Designing a nanobody against an archaeal Lrp/AsnC regulator

The target is an Lrp/AsnC family transcriptional regulator from a Candidatus Bathyarchaeota archaeon, possibly just one domain of it. The site spans two helical stretches and the loops that follow them. All structures and binding changes here are computed, and none is confirmed by measurement.

Target: MNLKSGSEDEVCEALTEYPEVKEVAVIYGEYDALIKVKTENMKSLDTFIIEKLRSIPNIFLTATMLIAKQYK

Starting nanobody: QVQLVESGGGLVQAGGSLRLSCAASGFSSPPYLMAWYRQAPGKEREWVAAITRSGNDEKYADSVKGRFTISRDNAKNTVYLQMNSLKPEDTAVYYCYVLQHGDYWGQGTQVTVSA

A model of the two together, with the target as the first chain:
């Protein structure tokens, strides 16, 4: 996710409050923050993104990556 | 115990205005996010507007930009939705939403806009 400069703490603190969100981190690199989302299925994931994530002020860009296999 | 009490819905003619209120109680601190959603008959629930704890940052769905204004009063833990230039397409049940240690939904208030 790319965030408005200076809004990182407010946005990330709000993101920790969603039941679907398991991890929230401010990161170095091309993106400003990373979240790990767990839902029951792809429909629930789309609903979370469109209905909840999209509603948060100061998030300008998101990229979604699906975990195919987790080793650790 | 957490309670969300919505008010201000009703019947209005197209071009008219309504102001929705939602009083939130049972929270120990001002919610991180307060928002309004709506659901028209036979449609999926959709997000309308959201406001952050500070009240300084608001966001609106494209369909309501310029017509609706969200605000909040942290002393009363209340969120408002001022709806102007209402259209028949705005007819729906409007739900209050609070994000604070999980998500909380109100029971909804009906808004009906007649042509």
């Amino acid at each position: 996710m790319n965030l408005k400069s200076g809004s990182e703490d407010e946005v990330c603190e709000a993101l920790t409050e969603y039941p679907e969100v398991k991890e929230v981190a401010v990161i170095y690199g091309e993106y400003d923050a990373l979240i790990k989302v767990k839902t029951e299925n792809m429909k629930s994931l789309d609903t979370f993104i469109i209905e909840k994530l999209r509603s948060i002020p100061n998030i300008f860009l998101t990229a979604t990556m699906l975990i195919a296999k987790q080793y650790k | 115990q957490v309670q969300l009490v919505e008010s201000g819905g009703g019947l209005v003619q197209a071009g008219g205005s309504l102001r929705l209120s939602c009083a939130a109680s049972g929270f120990s601190s001002p919610p991180y996010l307060m928002a309004w959603y709506r659901q028209a008959p036979g449609k999926e629930r959709e997000w309308v507007a959201a406001i952050t704890r500070s009240g300084n940052d608001e966001k609106y769905a494209d369909s309501v930009k310029g017509r609706f204004t969200i605000s909040r009063d942290n002393a009363k833990n209340t969120v408002y939705l001022q709806m102007n230039s209402l259209k028949p397409e705005d007819t729906a049940v409007y739900y209050c939403y609070v994000l604070q240690h999980g998500d909380y939904w109100g029971q909804g208030t009906q808004v009906t806009v007649s042509a």

Numbering runs sequentially along each chain, with no antibody scheme. One side of the target's site runs from E10 to E20, mixing glutamates with A14, Y18 and P19, and the other runs from E51 to N58. Every swap is in the nanobody, and each round is compared with the reference, the best design so far.

We begin in CDR3, where D103 rests on the target's P19, near its E20, and forms a salt bridge with its K52. Is D103G a predicted downgrade? Yes, and the model finds no convincing bound arrangement. The salt bridge and packing probably outweigh any repulsion from E20.

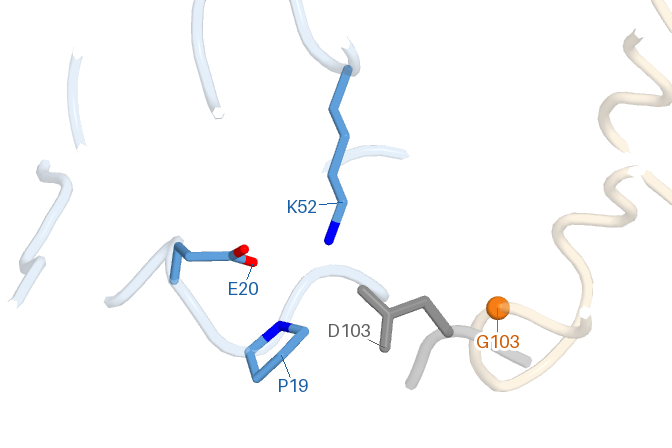
D103G beside target P19, E20 and K52, with the old side chain gray, the new one orange and the target's residues blue. The close-ups each come from a single predicted structure, whose polar contacts are dashed; the text counts only contacts that most of the models share.

In CDR2, T52 lies against target E10 and P57. In CDR3, L99 touches target A14, E17 and Y18, while Q100 grazes E17. Is T52Y+L99P+Q100H predicted to be an improvement? Yes, and it becomes the reference. The tyrosine adds target V11, A14 and I56 and hydrogen-bonds to the P57 backbone. P99 keeps E17 and Y18, H100 pairs backbones with E17, and the nanobody's Y97 now meets Y18. Fuller coverage may explain the gain, but no single swap can claim it.

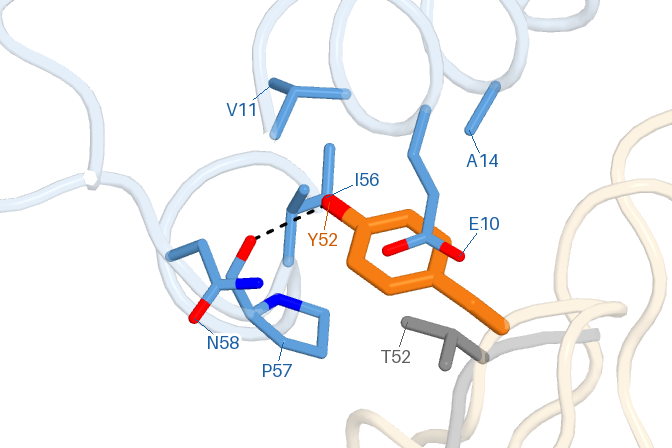
T52Y with target E10, V11, A14, I56, P57 and N58.

In which direction does Y52N+Y97F+P99A, which alters those contacts from target E10 across to P57 and along E17 and Y18, push predicted binding? Sharply downward. No placement is reliable, perhaps because two side chains shrink and the loop loses proline's stiffness.

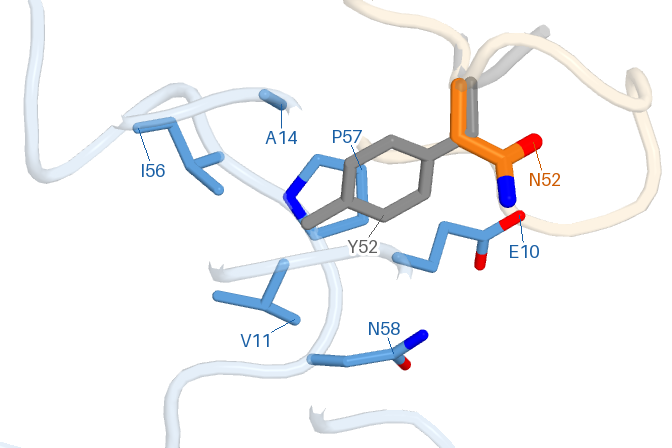
Y52N laid onto the earlier design's pose, near target E10, V11, A14, I56, P57 and N58.

Y97 leans on the target's Y18. How would Y97W change the modelled interaction? It would weaken it. Tryptophan keeps Y18 and reaches target K52, and the nanobody's L33 gains target Y18 and I56. These added contacts don't explain the loss.

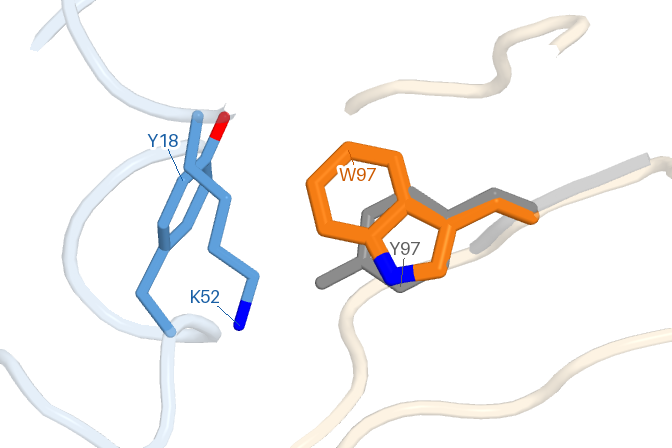
Y97W with target Y18 and K52.

Alongside the broadly packed Y52, the nanobody's N56 has no steady partner, E58 brushes target P57, and H100 holds the target's E17 backbone. Is Y52T+N56R+E58T+H100K bad news for predicted binding? Yes, very bad, with no dependable pose. Reduced packing at position 52 is one possible cause.

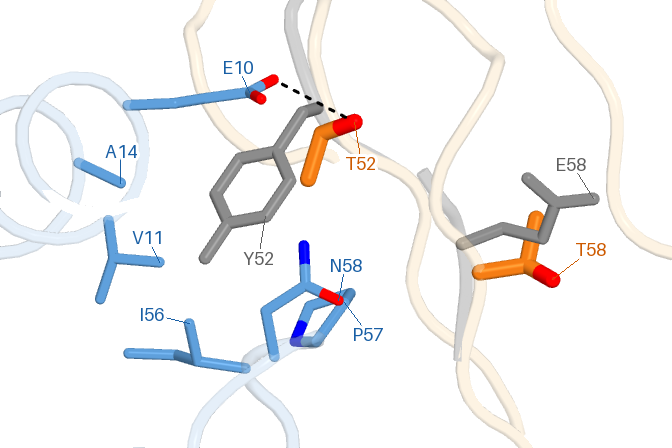
Y52T and E58T near target E10, V11, A14, I56, P57 and N58.

On either side of Y52 in the sequence, L33 touches target A14 and S54 hydrogen-bonds to target E10. Should L33F+Y52W+S54P count as a predicted downgrade? Yes, a large one, and the model cannot settle on a complex. Bigger rings may crowd the interface, and proline cannot donate serine's hydrogen bond.

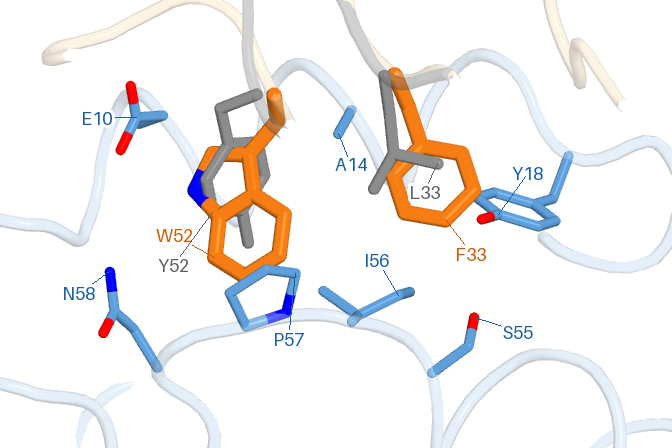
Y52W and L33F laid onto the earlier design's pose, near target E10, A14, Y18, S55, I56 and P57.

Y52 still covers target E10, V11, A14, I56 and P57. Does Y52L alone improve the prediction? Yes, and it is the new reference. Leucine touches only E10 and P57, but L33, W47 and A50 pick up target I56, E51 and S55, respectively. A compact nonpolar side chain may let the surrounding surface seat better.

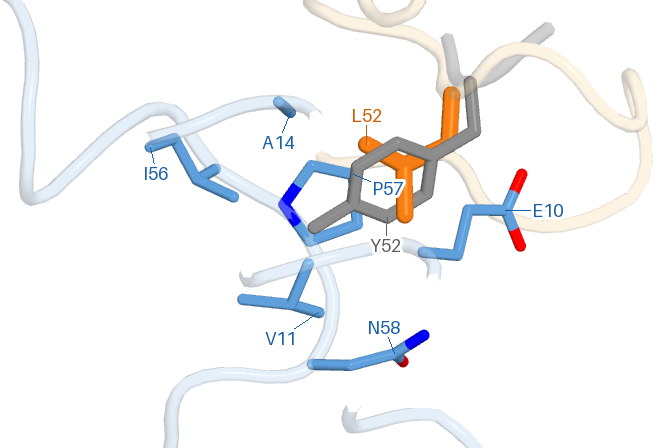
Y52L with target E10, V11, A14, I56, P57 and N58.

E58 skims target P57, P99 sits against target E17 and Y18, and G102 hardly reaches target E17 and P19. Which way does E58M+P99M+G102Y move predicted binding? Far downward, leaving no trustworthy pose. Replacing both a proline and a glycine could reshape CDR3.

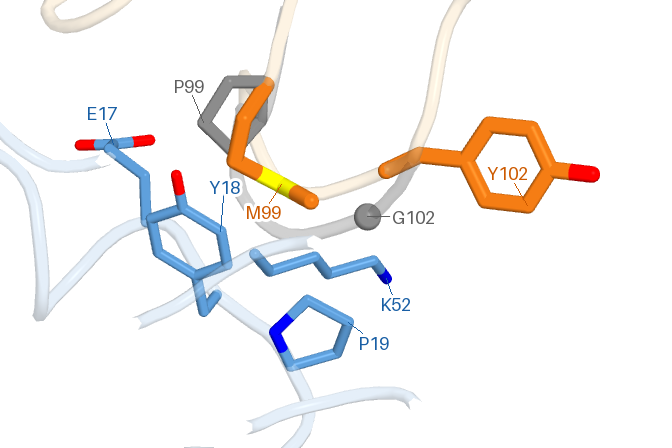
P99M and G102Y near target E17, Y18, P19 and K52.

In CDR1, Y32 covers target E13, A14 and E17, while Y97 and P99 share target Y18. What would Y32L+Y97H+P99Q do to the computed interaction? It would weaken it greatly. L32 keeps the same partners and Q99 adds a hydrogen bond to the E17 backbone, but H97 lets go of Y18. Framework contacts with target E51 also disappear, suggesting a less favorable seating.

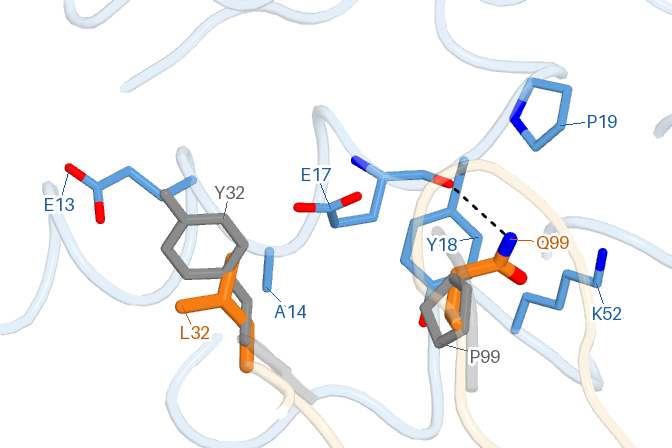
Y32L and P99Q with target E13, A14, E17, Y18, P19 and K52.

Besides Y32 on that acidic helix, A50 touches target S55, H101 binds target E17 through backbone and side chain, and G102 makes only glancing contact. Is Y32K+A50T+H101G+G102R bad news in the model? No, it's good news, and this becomes the reference. K32 keeps the packing and adds a salt bridge to E17. T50 hydrogen-bonds to the S55 backbone and meets target P57. G101 retains the backbone bonds, while R102 stays marginal. Added positive charge plausibly suits these glutamates, though the swaps are not separated.

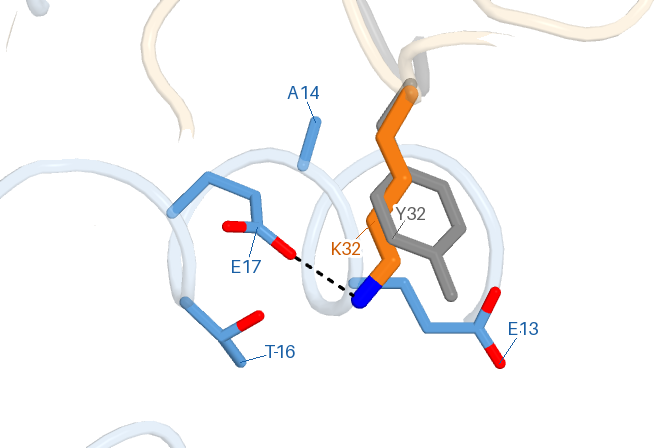
Y32K with target E13, A14, T16 and E17.

S54 hydrogen-bonds to target E10, K59 binds the target's R54 backbone and lies over its S55 and P57, and P99 still meets its E17 and Y18. Is S54Y+K59N+P99Q a downgrade in the predictions? Yes, a steep one, without a credible bound structure. Disturbing both CDR2 hydrogen-bonding residues may contribute.

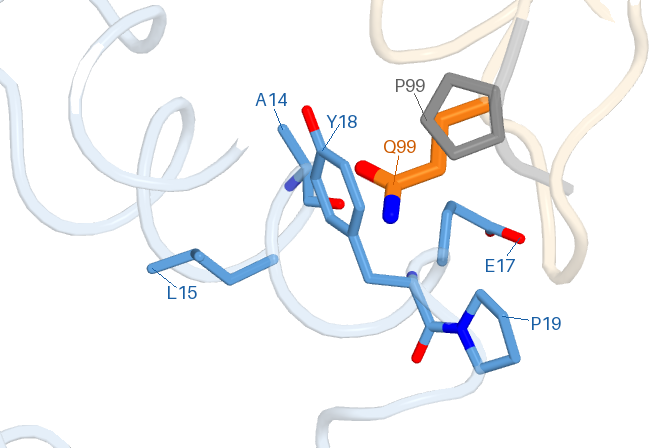
P99Q laid onto the earlier design's pose, near target A14, L15, E17, Y18 and P19.

T50 holds target S55 and P57, L52 touches target E10 and P57, and G101 bonds to target E17. Is restoring their starting residues with T50A+L52T+G101H expected to help? No, it is a big step backward. T52 and H101 add hydrogen bonds to E10 and E17, but A50 loses the S55 bond and P57, and L33 leaves target A14 and Y18. The new bonds apparently cannot repay those losses.

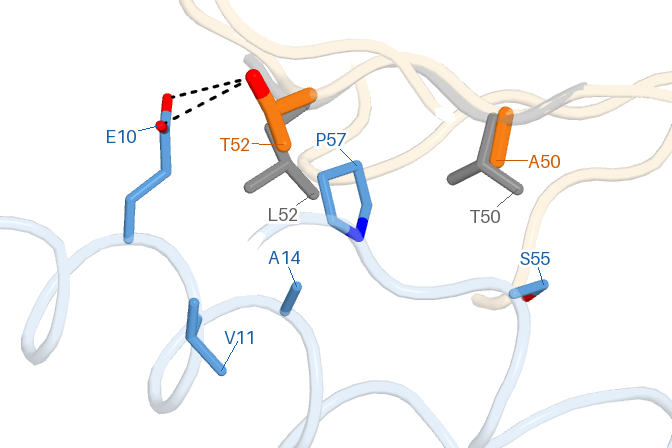
L52T and T50A with target E10, V11, A14, S55 and P57.

K32, S54, K59 and Y97 engage target E17, E10, R54 and Y18, respectively. Where does K32G+S54D+K59S+Y97F send predicted binding? Steeply downward, with the pose left uncertain. Removing two lysines and putting an aspartate beside E10 probably suits this acidic site poorly.

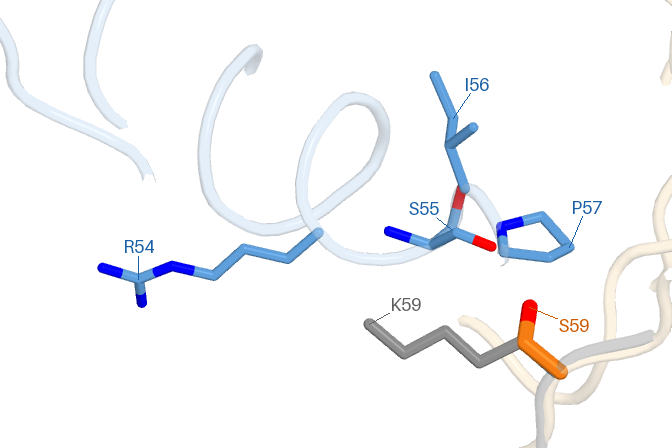
K59S laid onto the earlier design's pose, near target R54, S55, I56 and P57.

E58 only brushes the target's P57. How would E58L affect modelled binding? It likely wouldn't change it, so the reference stays. Leucine is just as peripheral, which may be why, although L52 picks up target V11.

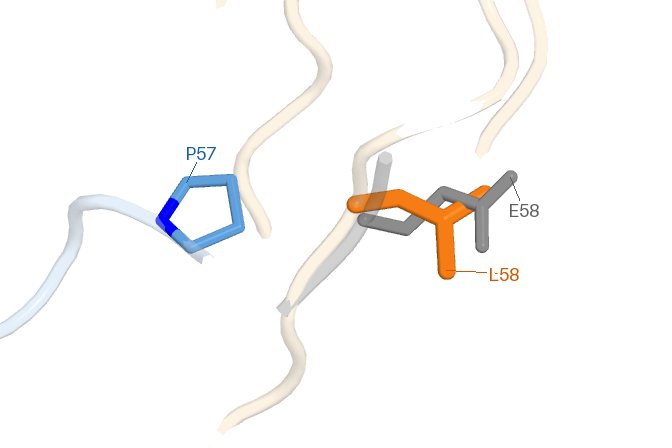
E58L beside target P57.

K32 pairs with target E17 and T50 with target S55. The nanobody's D57, close to target E10, rests on the target's P57 and hydrogen-bonds to its N58. Does K32R+T50F+D57G spell trouble for predicted binding? Yes, serious trouble. R32 bridges to both target E13 and E17, but F50 packs without the S55 hydrogen bond, G57 nearly loses contact, and G101 drops a bond to E17. Those losses may outweigh the extra salt bridge.

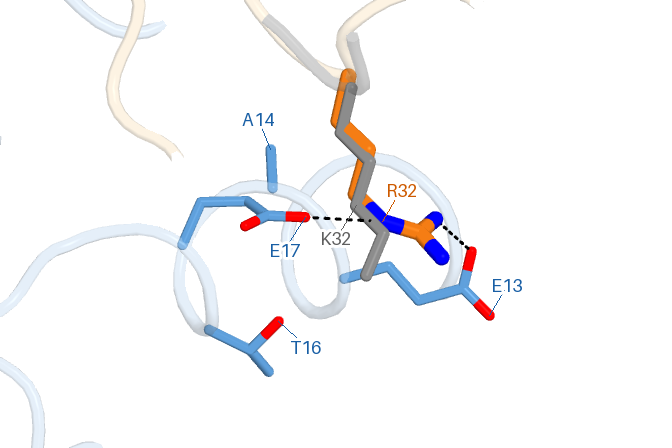
K32R with target E13, A14, T16 and E17.

L52 sits against target E10 and P57. Is L52T by itself a predicted downgrade? Yes. Threonine keeps both partners, but R53 loses a backbone hydrogen bond to E10 and H100 loses a bond to target E17. The smaller, more polar side chain probably fills this spot less well.

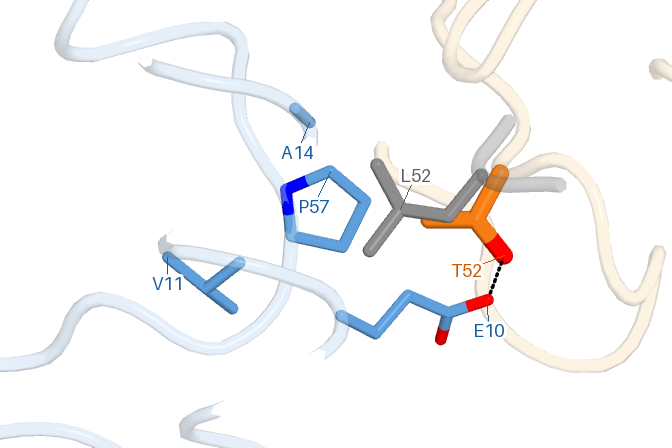
L52T with target E10, V11, A14 and P57.

The best design is therefore the one carrying Y32K+A50T+T52L+L99P+Q100H+H101G+G102R. Its predicted binding is far better than the start's, and its interface is modelled with confidence.

Final nanobody: QVQLVESGGGLVQAGGSLRLSCAASGFSSPPKLMAWYRQAPGKEREWVATILRSGNDEKYADSVKGRFTISRDNAKNTVYLQMNSLKPEDTAVYYCYVPHGRDYWGQGTQVTVSA

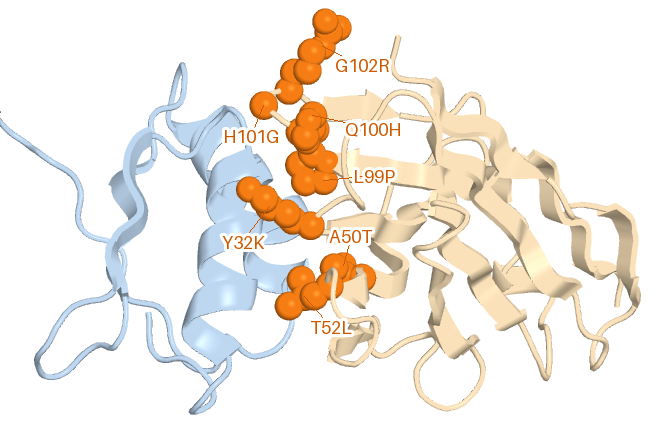
The final complex, with the target pale blue, the nanobody pale orange and side chains that differ from the start as orange spheres.

What does this target want? Along its acidic helix, the predictions favor positive charge and hydrogen-bond donors: the nanobody's K32 at E17, R53 at E13 and S54 at E10, with the G101 backbone also holding E17. Against the target's Y18, they favor nonpolar contact from L33, Y97 and P99. Around the target's S55 and P57, they favor a small hydrogen-bonding T50 and a medium-sized nonpolar L52, supported by W47, D57 and K59. Salt bridges from the nanobody's R45 to target E51 and from D103 to target K52 complete the interface.

Single swaps give the firmest predicted guidance for the nanobody: leucine over tyrosine or threonine at 52, tyrosine over tryptophan at 97, aspartate over glycine at 103, and some freedom at 58. The other preferences rest on grouped swaps or modelled contacts. With that caution, the predictions argue against bulky rings at 50 and 52, against replacing S54, K59 or P99, and against assuming that more contacts make a better design.